# Minibinder interface with a major tropism determinant N-terminal domain-containing protein

The starting design was a 92-residue, mostly helical minibinder set against the strands of its target, a major tropism determinant N-terminal domain-containing protein from a marine sediment metagenome.

Target sequence, possibly a single domain: MALPQFRKYILVNNSGQTITFNNNGRINIKETAIHFNTTTGKVVYTQLADDDLGFIAGQADTNGSERVGDNEVDNTSNLYVESQVQVEITHDEGTLADGTFDLYMAMGDASGELETDASGYASAEANKLHILGSLIWESNGLDDEVMRSQIFHIG

Starting design: SLEERREEQLEQLEGSSIEELIEVAKEMKEQLEENGSIEVEPEEAIRYGLVSLLVLALMFGENPEEYLRGFFSEENAEKAEDILNEIAEALQ

Structure prediction before any mutation:
Amino acid sequence: MALPQFRKYILVNNSGQTITFNNNGRINIKETAIHFNTTTGKVVYTQLADDDLGFIAGQADTNGSERVGDNEVDNTSNLYVESQVQVEITHDEGTLADGTFDLYMAMGDASGELETDASGYASAEANKLHILGSLIWESNGLDDEVMRSQIFHIG
Amino acid sequence: SLEERREEQLEQLEGSSIEELIEVAKEMKEQLEENGSIEVEPEEAIRYGLVSLLVLALMFGENPEEYLRGFFSEENAEKAEDILNEIAEALQ
Repeated sequence: MALPQFRKYILVNNSGQTITFNNNGRINIKETAIHFNTTTGKVVYTQLADDDLGFIAGQADTNGSERVGDNEVDNTSNLYVESQVQVEITHDEGTLADGTFDLYMAMGDASGELETDASGYASAEANKLHILGSLIWESNGLDDEVMRSQIFHIG
Repeated sequence: SLEERREEQLEQLEGSSIEELIEVAKEMKEQLEENGSIEVEPEEAIRYGLVSLLVLALMFGENPEEYLRGFFSEENAEKAEDILNEIAEALQ
């Protein structure tokens, strides 16, 4: 699929459990995008700003909760043609059972069109979401684990 | 297909001298530090595209081993990992 003019990422806890984050916990979306420099004709690889999805230290992330990205990624200037996205979750309290976290992309045609919180993406806005993939956690039984998804490709 | 592109990228990496790849990676690191991005000639994008992604990952704190697992089949991941780890060590 082509990259939208504007996008945001939404992460859904579909793990069947609550994740509690302490001071060392982290949620992060990392993205690398590709475009062409129209002046030089070269292929350009750019790491875009990380998105912590509104992470706040000490929060609990309950099963079924949705985190909406802080960043609206603007694709109207550099005109990125491909993107690679990875989810990283560090939990730092309690042990997790096996589970999944689902990553979606919300797509928009104008700046400011995309919702700023999860309530705006309830059933009425489902058509704006494209599933990118899932972070699959296979627990190691420890109370400090870092989970990383595979690389999801857009473009 | 994406898998076919990744296999072609691996073949191009395997056909390059490691000394050449390290020099390119160091130039890309300098570009990133100076400009915030890496630029590659279009005809070299297959050969050096993975090197560019590796340099970006290393400079922004990614775990290269986990990053590489997402790009390749299990068999090809082992081959790519050897080459890209040598480059990563040289950048340290």

The binder's strand paired with a target strand, with backbone hydrogen bonds from binder Ile38 and Val40 to target Tyr45 and Val43, respectively. Ser52, Leu53 and Leu56 of binder helix 3 gathered around target Tyr45, and binder Phe60 lay against target Gln47. Binder Tyr67 and Phe71 covered target Ile151, while binder Arg5, Glu41, Glu62 and Glu66 formed salt bridges with target Glu82, Lys42, Lys30 and Arg148, in that order.

All structures and binding outcomes here are predictions, with no experimental measurements behind them.

## Helix 3 and its flanks

The mutant combining E39V, A45L, G49W and E62D was predicted to bind the target far more weakly and was dropped. No reliable placement emerged for it. Beforehand, binder Glu39 in the strand had hydrogen-bonded to target Asn37, and binder Glu62 in a loop had paired with target Lys30. Ala45 and Gly49 of binder helix 3 had both just reached target Tyr45, so bulky side chains there may have lacked room, though no replacement was tested alone.

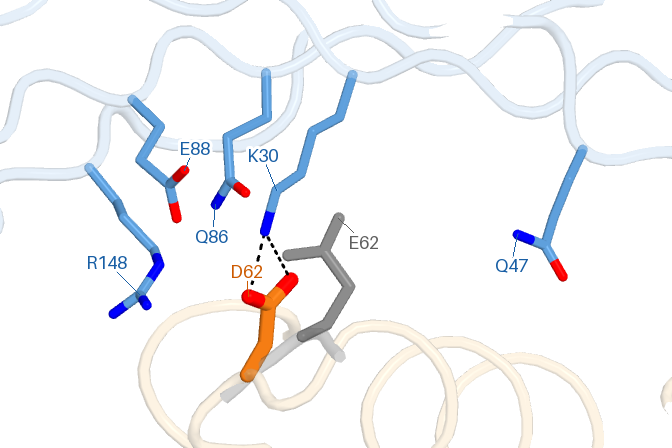
E62D near target Lys30, Gln86 and Arg148, with the old side chain in gray, the new one in orange and target residues in blue. These views use one predicted model apiece and draw its polar contacts as dashes; the text goes by what most predictions agree on, which may be fewer bonds.

Grafting P42A, L56I, F60R and E66D onto the starting design improved its modelled grip, making this the running best. In helix 3, binder Arg60 kept the phenylalanine's contact with target Gln47 and also reached target Lys30. It hydrogen-bonded to target Thr32 and the backbone of Glu31 and Leu48, and formed a salt bridge with target Asp50. Binder Ile56 touched target Gln47 as well as Tyr45, and the strand pairing extended to binder Gly36 and target Gln47. Meanwhile, binder Ala42 and Asp66 eased away from target Gly41 and Arg148. Arginine's charged, hydrogen-donating tip plausibly suited this polar patch, although the gain belonged to the whole set.

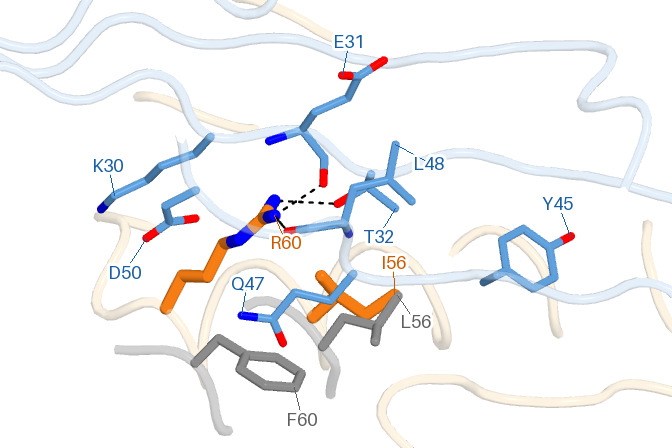
F60R and L56I with target Lys30, Glu31, Thr32, Tyr45, Gln47, Leu48 and Asp50.

## Helix 1 and the central helical face

Computed binding for L2I was essentially unaltered, and the running best stayed. At the start of binder helix 1, isoleucine rested against target His153 much as the similarly hydrophobic leucine had.

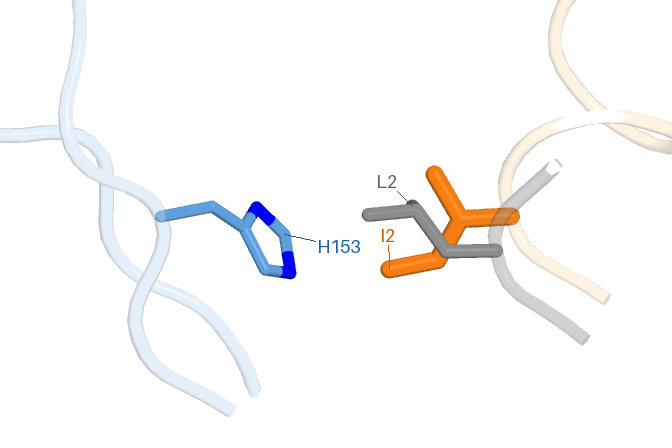
L2I beside target His153.

Predicted affinity after I38R, A45L, S52K and Y67T was sharply reduced, and the mutant was discarded. It could not be placed on the target with confidence. In the running best, binder Ile38 and Ser52 met target Tyr45, binder Ala45 sat against target Val43, and binder Tyr67 in helix 4 covered target Ile151. Long charged side chains, extra bulk and the loss of an aromatic ring could each have disrupted these largely nonpolar surroundings.

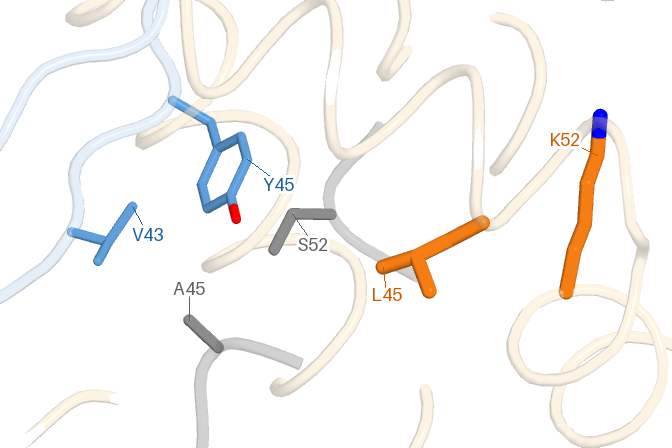
A45L and S52K laid onto the running best's pose, with target Val43 and Tyr45.

After L2Q, the expected affinity was about the same, so leucine was retained. Binder Gln2 gave up the contact with target His153 and only brushed target Glu82, while binder Phe71 picked up His153. Position 2 therefore seemed not to require a hydrophobic side chain.

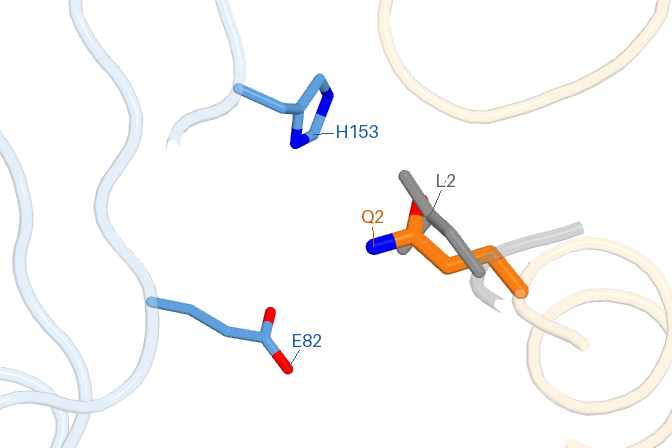
L2Q with target Glu82 and His153.

The prediction for L2V, M28Q, L32V and R60H together was affinity-reducing, and none was kept. Binder His60 touched and hydrogen-bonded to target Gln47 but lost the rest of arginine's network, including the salt bridge to target Asp50. Binder Val2 only grazed target His153. In binder helix 2, position 32 lost a faint contact with target Gln47, and position 28 had no lasting contact either way. The shorter, mostly neutral histidine was a likely cause, but it was not isolated.

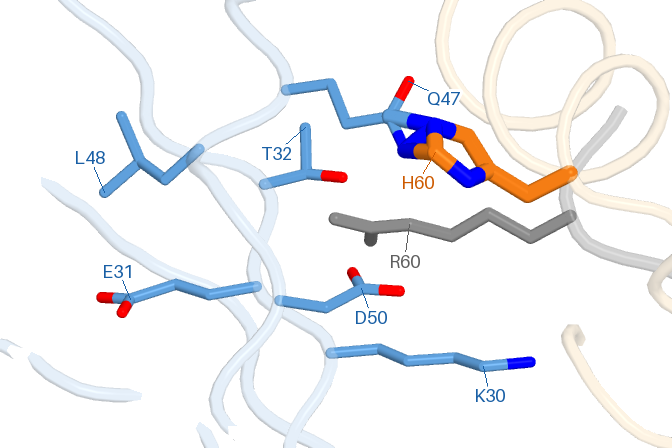
R60H with target Lys30, Glu31, Thr32, Gln47, Leu48 and Asp50.

## The paired strand and the loop after helix 3

V40N in the binder weakened predicted binding and was rejected. The strand's backbone hydrogen bond to target Val43 survived, but valine's contact with target Tyr45 disappeared. Polar asparagine was probably a poorer neighbour for that ring, and it also favors strands less. New contacts from binder Leu32 and Phe71 to target Gln47 and His153 did not compensate.

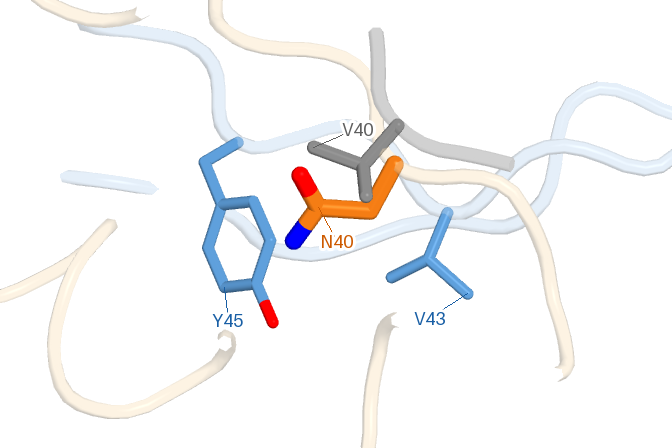
V40N with target Val43 and Tyr45.

Introducing I38V into the running best loosened its modelled grip, so isoleucine stayed. Both residues made the same backbone hydrogen bond to target Tyr45, and the contacts did not explain the loss. Isoleucine's extra carbon may have helped seat the strand against the rest of the binder.

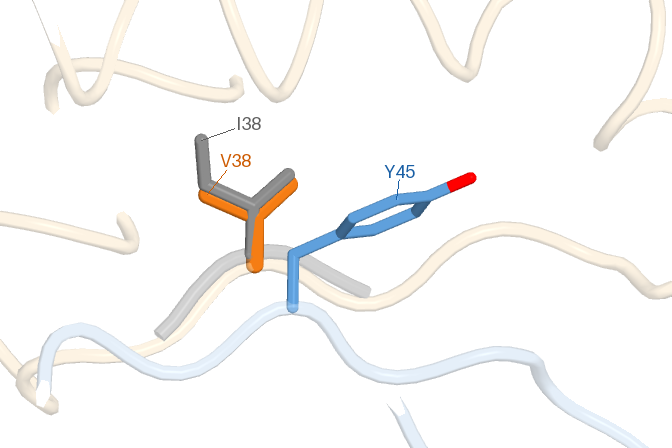
I38V beside target Tyr45.

Computed binding for E62A was tighter, and this mutant became the running best. By this stage, binder Glu62 had lost its original salt bridge and only skimmed target Lys30 and Gln86. Alanine itself made just a slight contact with target Arg148, but the backbone of binder Gly61 now hydrogen-bonded to that arginine, and binder Arg69 bonded to its backbone. Removing an underused charge may have let the loop settle closer.

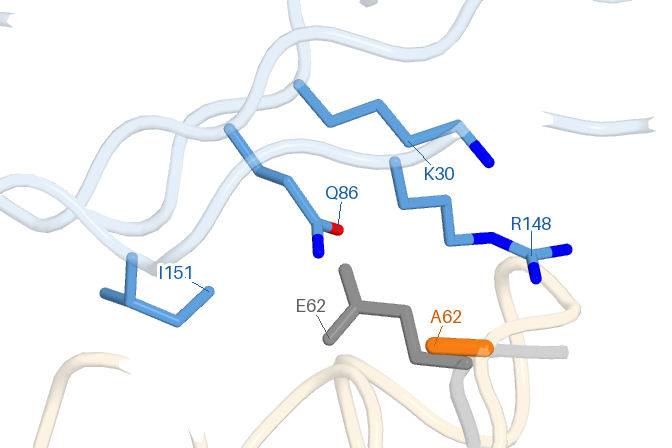
E62A with target Lys30, Gln86, Arg148 and Ile151.

Predicted affinity after S37N was practically unchanged, and serine remained. In the binder strand, Ser37 had leaned on target Thr46. The larger asparagine also reached target Val44, without evident benefit.

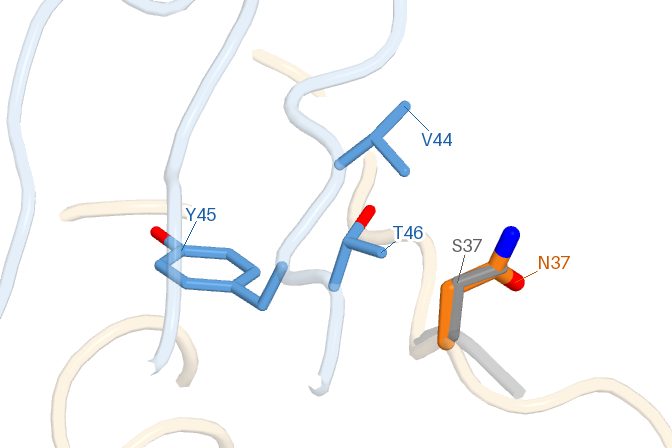
S37N with target Val44, Tyr45 and Thr46.

## The Tyr45 patch on the target and the binder's outer helices

After E30K and S52A, the expected affinity was higher, and both were carried forward. Binder position 30, in helix 2, had no persistent target contact as either residue. Binder Ala52, in helix 3, lay against target Tyr45 as serine had. Alanine favors helices and spares the cost of burying a hydroxyl, which might explain the gain, but an indirect effect of the charge reversal could not be excluded.

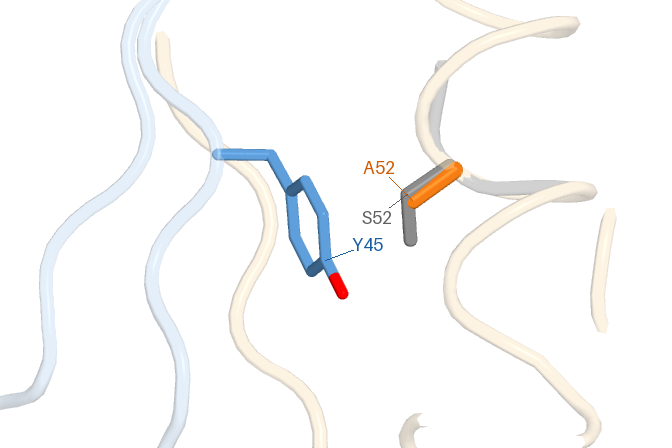
S52A beside target Tyr45.

The pair K79R and E81K was predicted to be affinity-neutral and was not adopted. Both positions lay in binder helix 5 and stayed clear of the target, which probably explains why even a charge reversal mattered little.

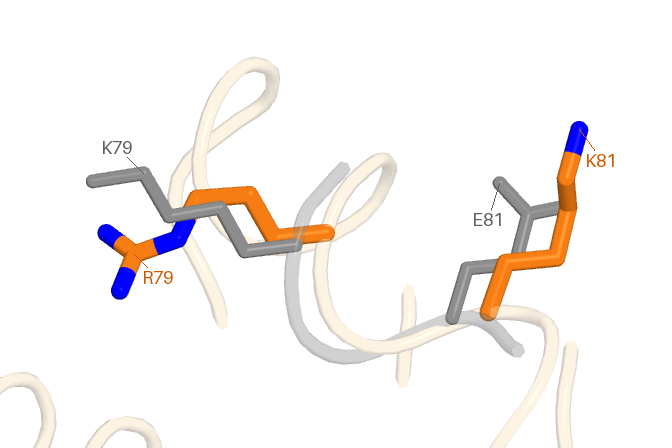
K79R and E81K, with no target residue near enough to draw.

Q12E in the binder left modelled binding about where it was, and the running best stood. Neither residue at this helix 1 position engaged the target. Elsewhere, binder Arg60 recovered a hydrogen bond to target Thr32 that had lapsed, while binder Ala45 lost its contact with target Val43.

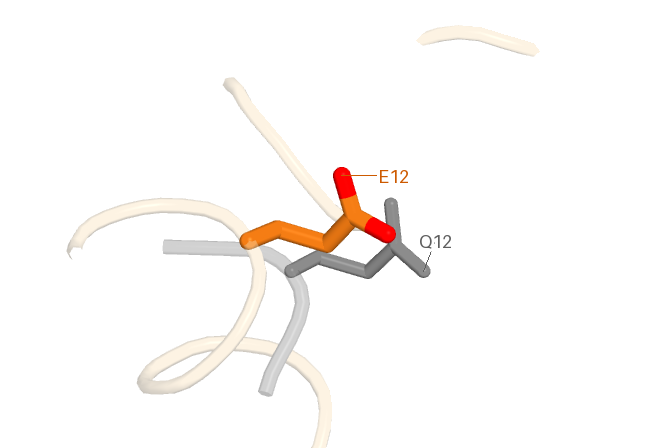
Q12E, with no target residue near enough to draw.

## The salt bridges and the strand's side chains

Adding R5L, E39M, A45K and D66N to the running best greatly loosened its predicted grip, and all were set aside. The mutant had no dependable bound arrangement. In the running best, binder Arg5 (helix 1), Glu39 (strand) and Asp66 (helix 4) formed salt bridges with target Glu82, Lys42 and Arg148. The replacements removed those binder charges and put lysine where binder Ala45 had fitted against target Val43. Either lost charge pairing or crowding could have been responsible.

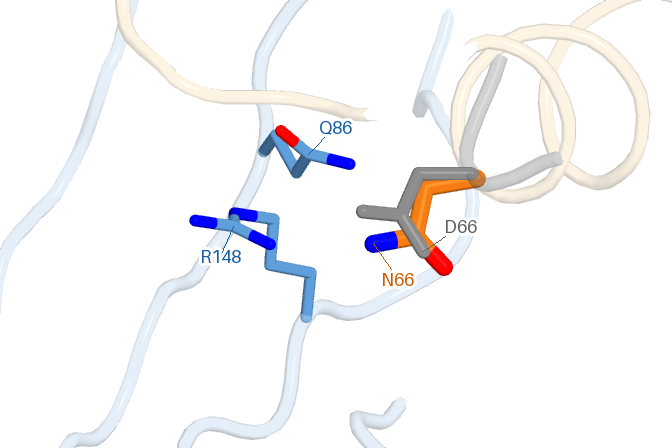
D66N laid onto the running best's pose, with target Gln86 and Arg148.

Computed binding for S37E was weaker, and the replacement was not kept. Binder Glu37 retained serine's contact with target Thr46, hydrogen-bonded to it and reached target Val44. However, binder Ile56 lost contact with target Gln47, and binder Tyr67 lost a hydrogen bond to target Gln84. Since asparagine had been tolerated here, glutamate's charge or greater length may have shifted the binder at the expense of those more distant contacts.

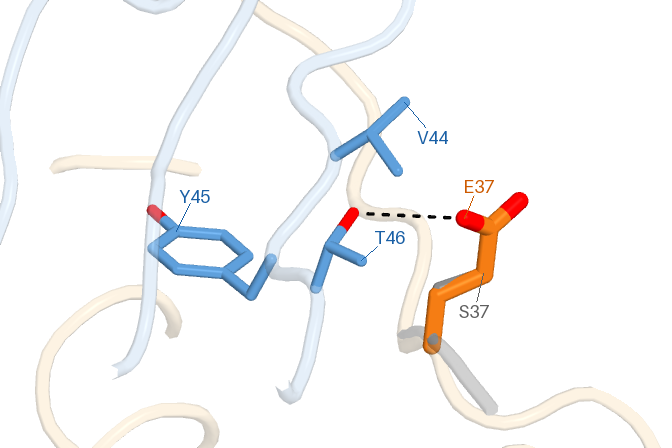
S37E with target Val44, Tyr45 and Thr46.

## The whole interface

The overall best design carried E30K, P42A, S52A, L56I, F60R, E62A and E66D. It was predicted to bind far better than the start, with a confidently modelled interface.

Final design: SLEERREEQLEQLEGSSIEELIEVAKEMKKQLEENGSIEVEAEEAIRYGLVALLVIALMRGANPEDYLRGFFSEENAEKAEDILNEIAEALQ

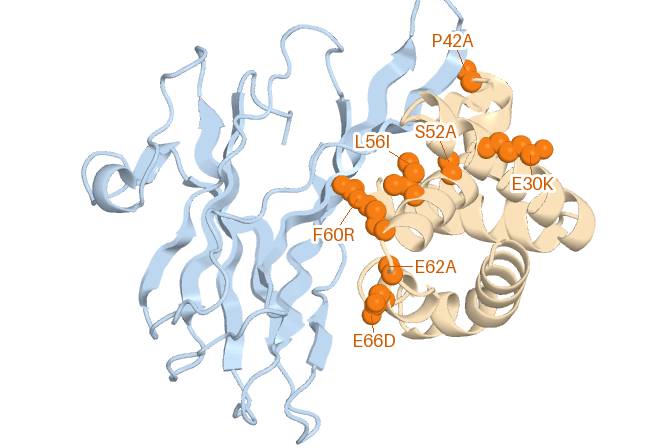
The final complex, with the target in pale blue, the binder in pale orange and side chains that differ from the start as orange spheres.

The predictions favored a binder whose backbone at positions 36, 38 and 40 paired with target Gln47, Tyr45 and Val43. Side chains mattered even where that pairing held: isoleucine was preferred to valine at 38, and valine to asparagine at 40. Target Tyr45 was best served by a nonpolar surround of binder Val40, Ala52, Leu53 and Ile56.

Beside this core, the predictions favored arginine at binder position 60, reaching target Asp50 and the nearby backbone. They also favored small, neutral alanine at 62, with binder Gly61, Asp66 and Arg69 holding target Arg148. The best design kept its aromatic Tyr67 against target Ile151 and Gln84, and salt bridges from its Arg5 and Glu39 to target Glu82 and Lys42. Binder positions 2, 12, 79 and 81 showed room for variation.

The predictions argued against glutamate at binder position 37 and, less certainly, histidine at 60 or bulk at 45. Every mutant that enlarged binder Ala45 fared far worse, though always in company with other replacements.